How does a binder grip a surface where oily side chains sit right beside charged ones? Covering the oily groups frees water and tends to pay, while covering a charge is costly unless it finds a partner. That is the problem posed by this site on TusC, a sulfurtransferase complex subunit from Gammaproteobacteria, and the binder here is a nanobody. All structures and outcomes come from computer models of the interface and their evaluation, with nothing measured.

The target sequence: MSTTETKNLLFVFDKAPHSSPAAKEGLDALLTASAFGQNVTLLLIGDGIYQIMTNQDPSLLPSKNTAAIFQALDMYGIEKIVTLQSTLDERNLTTADLTIECGIISNDEIADLYSAQQQILSF

The starting nanobody: EVQLVESGGGLVQPGGSLRLSCTTSTSLDSLSLMGWYRQAPGKQRELVASIKKDGNTYYADSMKGRFTISRDNARNTVFLEMNNLTTEDTAVYYCNARRRGSWYNTDIYWGQGTQVTVSS

Backbone model:
């Protein structure tokens, strides 16, 4: 089987767990892209950060199935998971409040990230 | 550039077993994650099992208890032992390796695949 050209894809999650089914659809797309060998990065900003928040408020939690997928992303080969310091600060969160390892990137780094992508998808 | 060579596929009867091997052209210690994926005709490619550099493993729910992933660093080889096979396991099995790059880049490598056919 011939290899396909690898693309850099950015998946931006910016919606709260309970606002729509978009997170599940976004996770399905993310996992599919990764399984087909694309170079995927996950960016959680705005209320999307609540997708990976520890179980402190049941009203903020994603569904059990969705939460389990987020917690296993590294085993699916998705290791580039990032957020902004401002996303955390505006919500009085620190990395200790998150269920998975999530890098914090600067404004310069996010500009570099966006410019390197062939596609950017929002959920 | 990392090359991955799969072997061990073939035809097997239901209830049988196979052991797949994936040999890498580089040290396994340079790779952050190794995994096996499969793709049956008309279906999307799916994760079967993965193993981190530190030995931590993950299995998709339908594979638990039947499949075992392991690594042999001395031979630069990752194995998938498949037991109690059914016709539902018929697929092309792909070895996958990932090497951590910068925070926004990961090098991803695939083998060419090995066919597993479970048929009476």
């Amino acid at each position: 089987m011939s290899t396909t050209e690898t693309k850099n894809l950015l998946f931006v999650f910016d919606k709260a767990p309970h606002s729509s089914p978009a997170a599940k659809e976004g996770l399905d797309a993310l996992l599919t892209a990764s399984a087909f060998g694309q170079n995927v990065t996950l960016l959680l900003i705005g209320d999307g950060i609540y997708q990976i928040m520890t179980n402190q408020d049941p009203s903020l939690l994603p569904s059990k199935n969705t939460a389990a997928i987020f917690q296993a992303l590294d085993m699916y080969g998705i290791e580039k998971i990032v957020t902004l310091q401002s996303t955390l600060d505006e919500r009085n969160l620190t990395t200790a409040d998150l269920t998975i390892e999530c890098g914090i990137i600067s404004n310069d780094e996010i500009a570099d990230l966006y410019s390197a992508q062939q596609q950017i998808l929002s959920f | 550039e990392v090359q991955l060579v799969e072997s061990g596929g073939g035809l097997v009867q239901p209830g049988g077993s196979l052991r797949l091997s994936c040999t890498t052209s580089t040290s396994l210690d340079s790779l952050s994650l190794m995994g096996w994926y499969r793709q049956a005709p008309g279906k999307q490619r799916e994760l079967v099992a993965s193993i981190k550099k530190d030995g931590n493993t993950y299995y998709a729910d339908s594979m638990k208890g039947r499949f075992t992933i392991s690594r042999d660093n001395a031979r630069n080889t990752v194995f998938l032992e498949m037991n109690n096979l059914t016709t539902e396991d018929t697929a092309v099995y792909y070895c996958n390796a990932r090497r951590r790059g910068s925070w926004y880049n990961t090098d991803i490598y695939w083998g060419q695949g090995t066919q597993v056919t479970v048929s009476s």

Numbering runs sequentially along each chain, without an antibody scheme. At the start, the nanobody's framework lies against target A35, F36 and G37, its CDR2 loop meets target D74, M75 and Y76, and CDR3 reaches toward target V82 and L113. Each round makes substitutions in the parent, the best design so far, and is compared with it.

The first round tries Y104I in CDR3, and the variant is predicted to bind more tightly. The tyrosine lay against target L113 and made a backbone hydrogen bond to target K80. Isoleucine gives up that bond but nestles among target I105, E109 and L113, while binder W103 gains contact with target E101, C102 and G103. A compact, branched side chain probably suits this largely hydrophobic spot better. This becomes the parent.

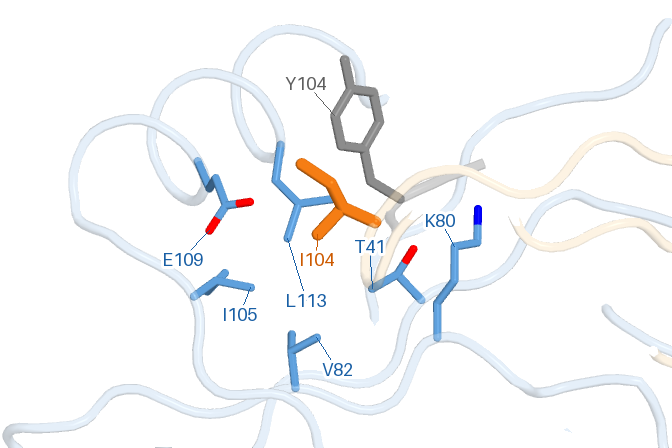
Y104I near target K80, I105, E109 and L113, with the old side chain gray, the new one orange and target residues blue. Throughout, dashed lines are the polar contacts of just the one model drawn; a bond that most other predictions lack is treated as absent in the text.

R100G, also in CDR3, is expected to give a weaker binder. The arginine only grazed target E79, yet with glycine the model cannot place the nanobody reliably. Losing a positive charge near a glutamate, or loosening the loop, could be responsible.

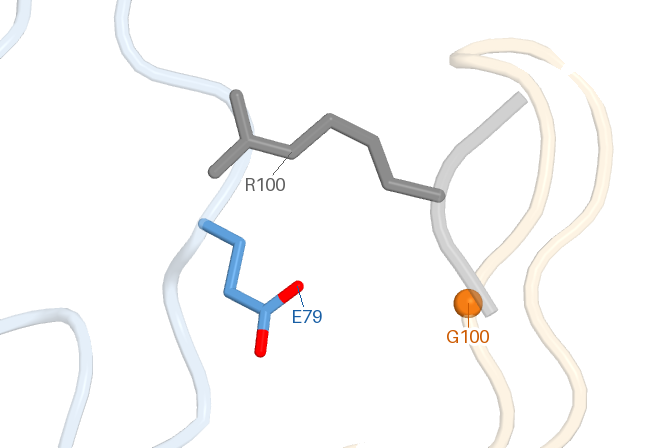
R100G beside target E79.

With I108P, the nanobody is predicted to bind much more weakly. This CDR3 isoleucine rested against target N39, and the proline variant has no dependable docked structure. Proline restricts the backbone and lacks an amide hydrogen, so it may distort the loop.

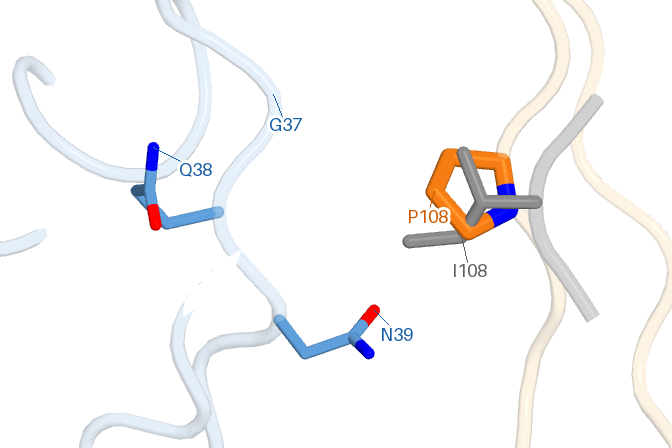
I108P with target G37, Q38 and N39.

T57I in CDR2 leaves predicted binding about the same. Both side chains merely brush target M75, so the added hydrophobicity seems to have little to cover. The parent stays.

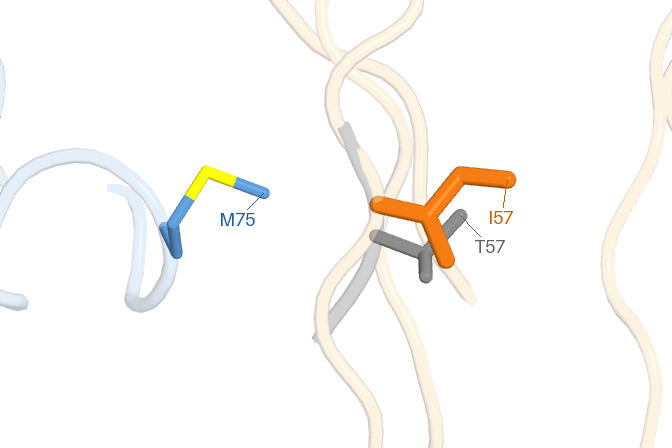
T57I next to target M75.

Next comes K52E in CDR2, expected to be a far weaker binder. The lysine lay along target D74 and M75 and formed a salt bridge with the aspartate. With glutamate, no convincing binding mode emerges, plausibly because attraction has turned into repulsion.

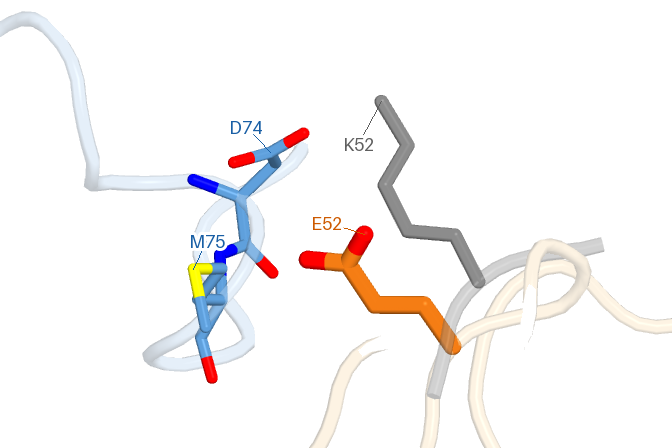
K52E with target D74 and M75.

Combining W103T and T106W in CDR3 yields a design predicted to bind much more weakly. Binder W103 spread across target V82, E101, C102 and G103, and binder T106 leaned on target K80. The variant's placement is uncertain. Losing the broad indole ring could hurt, as could crowding at 106, and this round cannot separate them.

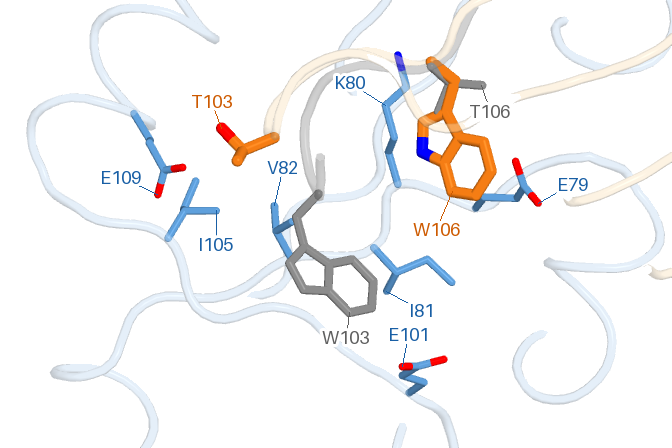
W103T and T106W, with the variant laid onto the parent's pose, near target K80, V82 and E101.

T106Q alone is predicted to bind about as tightly as the parent. Threonine's contact with target K80 gives way to glancing contacts with target N39, G77, E79 and K80, and binder W103 and I104 lose target V82 and L113, respectively. The position appears to tolerate a longer polar side chain, but the substitution is not kept.

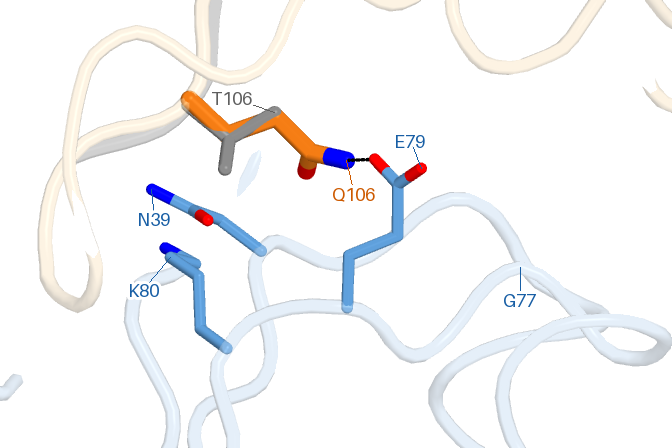
T106Q among target N39, G77, E79 and K80.

The following round brings together S32T and L33I in CDR1, Y58F in CDR2 and G101R in CDR3, and the result is expected to be a stronger binder. Binder position 32 loses its hydrogen bond to target E79, 33 stays at the fringe, and 101 has no lasting contact before or after. F58 still covers target M75 and Y76, without tyrosine's hydrogen bond to the latter.

Meanwhile, binder L47 leaves target Y76 for A35, forming a backbone-to-backbone hydrogen bond, and binder Y37 meets target G37. Better framework seating may explain the gain, though no single substitution can take credit. All four carry forward.

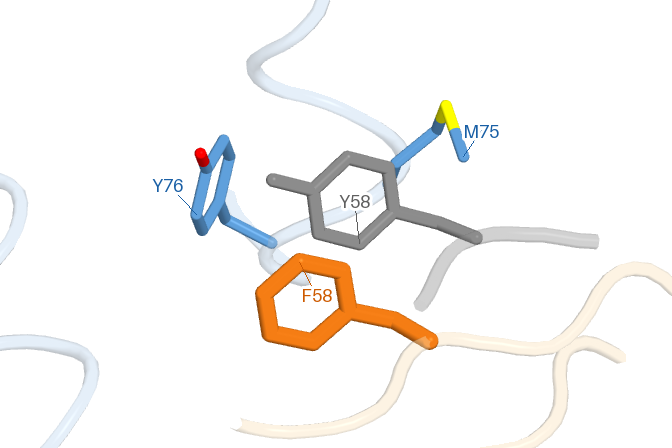
Y58F beside target M75 and Y76.

A variant carrying I33L, F58Y, W103M and I104Y is predicted to bind far more weakly. The pose shifts: binder L33 meets target M75 and binder Y58 regains its hydrogen bond to target Y76, but the framework's recent contacts with target A35 and G37 vanish. In CDR3, M103 only skims target K80, and Y104 exchanges isoleucine's hydrophobic contacts for a backbone bond to that lysine. The regained bonds seem poor compensation for the lost packing.

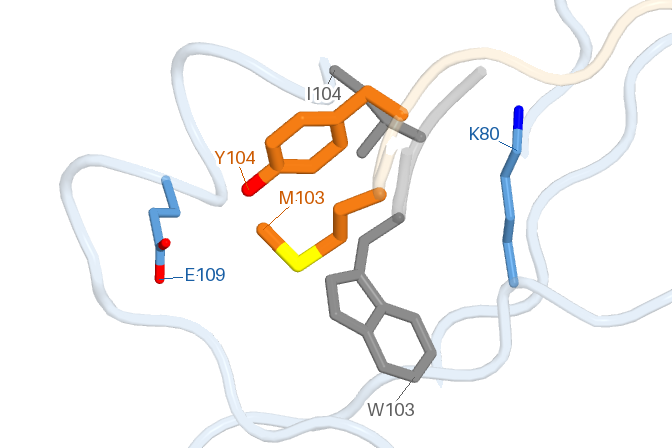
W103M and I104Y, with the old binder laid onto the new pose, near target K80 and E109.

Pairing R100S with I104K gives what is expected to be a weaker binder. By now, binder R100 bonds to the backbone of target E79 and lies against E79 and K80; serine still bonds to the glutamate but loses K80. Binder K104 leaves target I105, E109 and L113 and hardly reaches K80. The pose moves, and the framework again loses its hold on target A35 and G37. A charge is probably a poor replacement for isoleucine here, although either substitution could contribute.

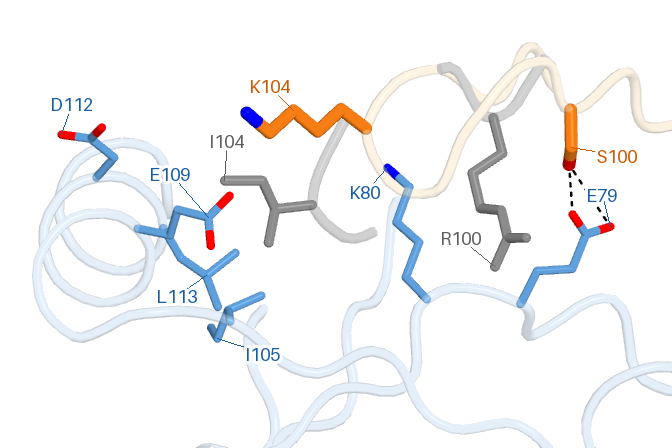
R100S and I104K with target E79, K80, I105, E109 and L113.

T32I, S102Y, I104Y and T106I together are predicted to bind much more weakly than the parent. Binder T32 was marginal to target E79 and binder S102 had no regular partner, while I104 and T106 held the target's I105 patch and K80, respectively. The model settles on no clear arrangement for the variant, so the blame cannot be assigned.

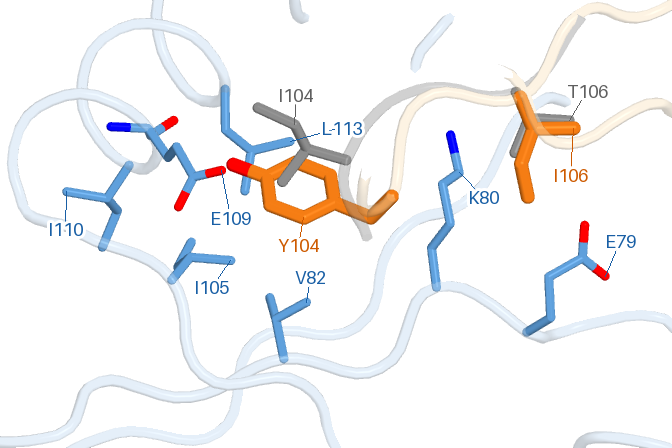
I104Y and T106I, with the variant laid onto the parent's pose, near target K80, I105, E109 and L113.

F58D is expected to make a much weaker binder. The phenylalanine covered target M75 and Y76, whereas the aspartate variant cannot be docked with confidence. A short, charged side chain presumably cannot replace a ring against these mostly nonpolar neighbors.

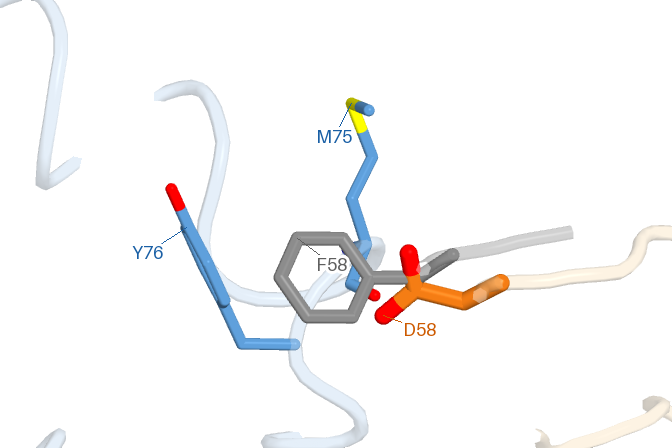
F58D at target M75 and Y76.

With S102W in CDR3, the design is predicted to bind far more weakly. Serine had no consistent contact, and tryptophan both lies against target E109 and hydrogen bonds to it. The contacts do not explain this outcome, a reminder that adding them need not help.

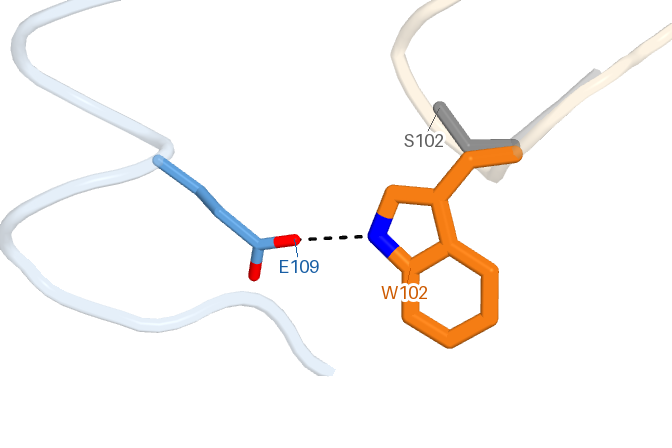
S102W next to target E109.

The combination of F58Y and R98S is expected to be a weaker binder. Binder Y58 keeps target Y76 but loses M75. In CDR3, R98 reached the backbone of target G37 and Q38 with hydrogen bonds, while serine bonds to target E79 instead. Binder W110 also loses its bond to target T6. Arginine's reach may matter, but its effect is not isolated.

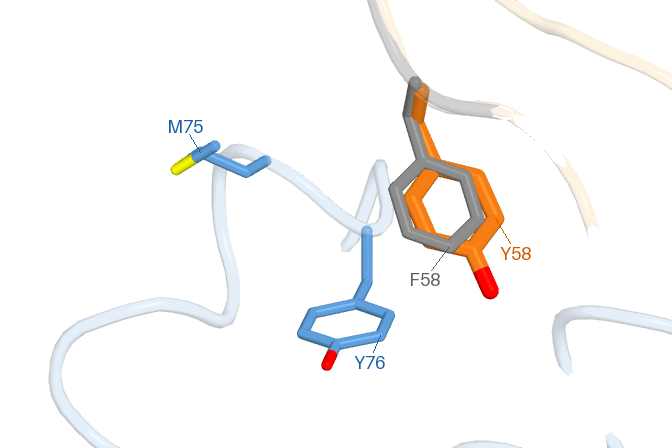
F58Y beside target M75 and Y76.

S50W in CDR2 joins N105W in CDR3, and this nanobody is predicted to bind more tightly. The serine scarcely met target M75, and the asparagine scarcely met target K80. Now binder W50 sits against target Y76 and G77, and binder W105 against target D112 and A116. CDR1 also closes in, with T32 bonding to target E79 and I33 contacting G77 and E79. The large rings likely fill unused space, though their separate contributions are unknown. Both enter the new parent.

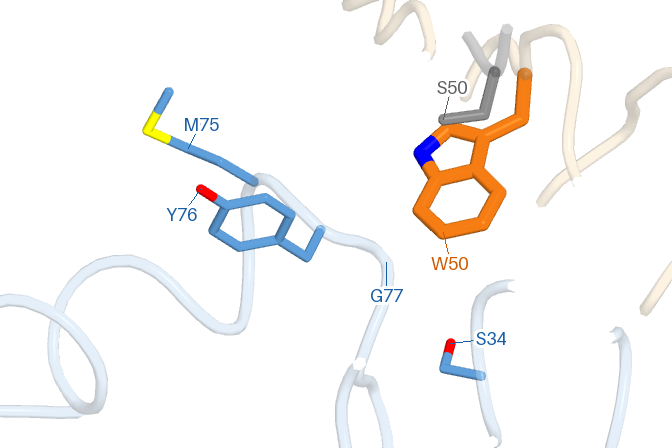
S50W with target S34, M75, Y76 and G77.

On this parent, F58E is predicted to bind more weakly. The ring's contact with target Y76 is replaced by a faint touch on M75, and binder W105 picking up target L113 does not make up for it. As with aspartate, an acid seems ill suited here.

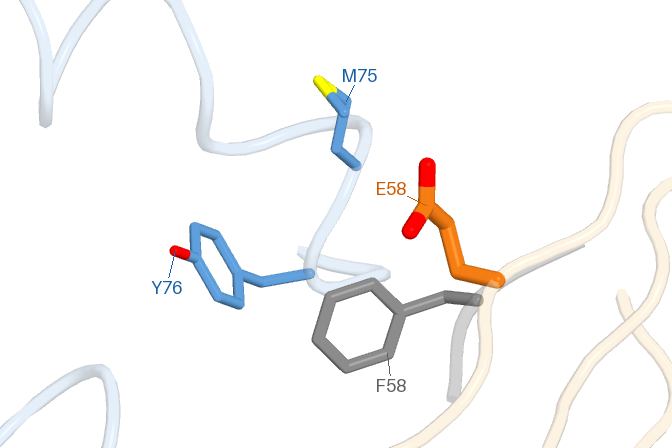
F58E near target M75 and Y76.

T32I with F58Q is expected to be a far weaker binder. Binder I32 still contacts target E79 but cannot make threonine's hydrogen bond, and binder Q58 only grazes target M75 and Y76. Binder R45 loses its bonds to the backbone of target E5 and F36, although binder R98 gains a salt bridge with target E79. Losing the hydroxyl, the ring or both could account for the drop, and the parent stands.

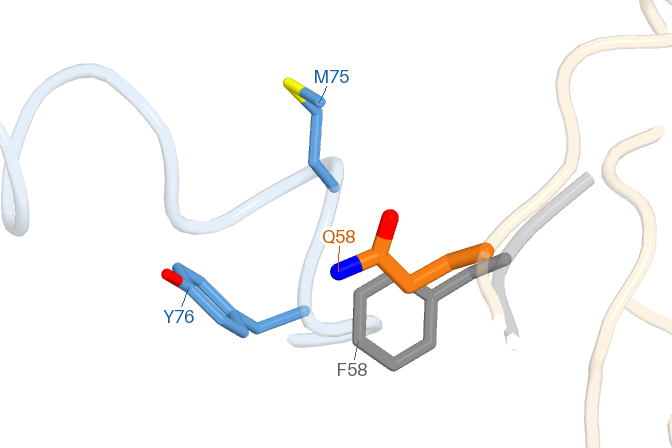
F58Q near target M75 and Y76.

The best design overall therefore carries S32T, L33I, S50W, Y58F, G101R, Y104I and N105W. It is predicted to bind much more tightly than the starting nanobody, with moderate confidence in the modelled interface.

Its sequence: EVQLVESGGGLVQPGGSLRLSCTTSTSLDSLTIMGWYRQAPGKQRELVAWIKKDGNTFYADSMKGRFTISRDNARNTVFLEMNNLTTEDTAVYYCNARRRRSWIWTDIYWGQGTQVTVSS

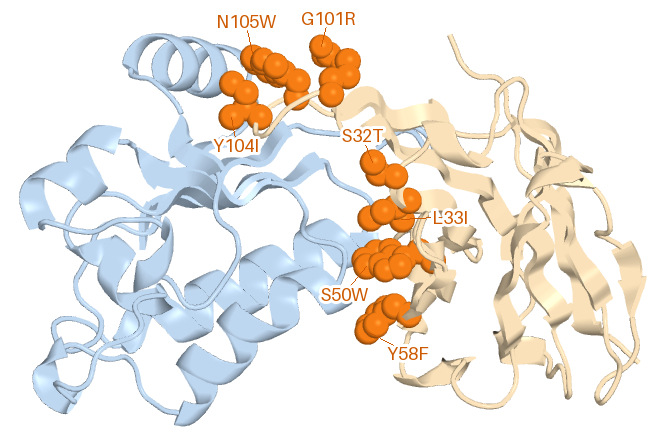
The final complex, with the target pale blue, the binder pale orange and side chains that differ from the start as orange spheres.

For this target, the predictions favor hydrophobic coverage flanked by well-matched polar groups. In CDR3, that means isoleucine at 104 against target V82, I105 and L113, between W103 on the target's E101 to G103 stretch and W105 by target D112 and A116. In CDR2, they favor aromatic rings at 50 and 58 against target Y76, and a positive charge at 52 for target D74. The preferred design also has R100 and the T32 hydroxyl bonding to target E79, while R45, L47 and R98 bond to the target backbone from A35 to G37. The evidence for 32, 50, 98, 103 and 105 comes only from combined substitutions.

Binder positions 57 and 106 show some tolerance. The predictions argue against acids at 52 or 58, glycine at 100, tryptophan at 102, a return to tyrosine at 104 and proline at 108.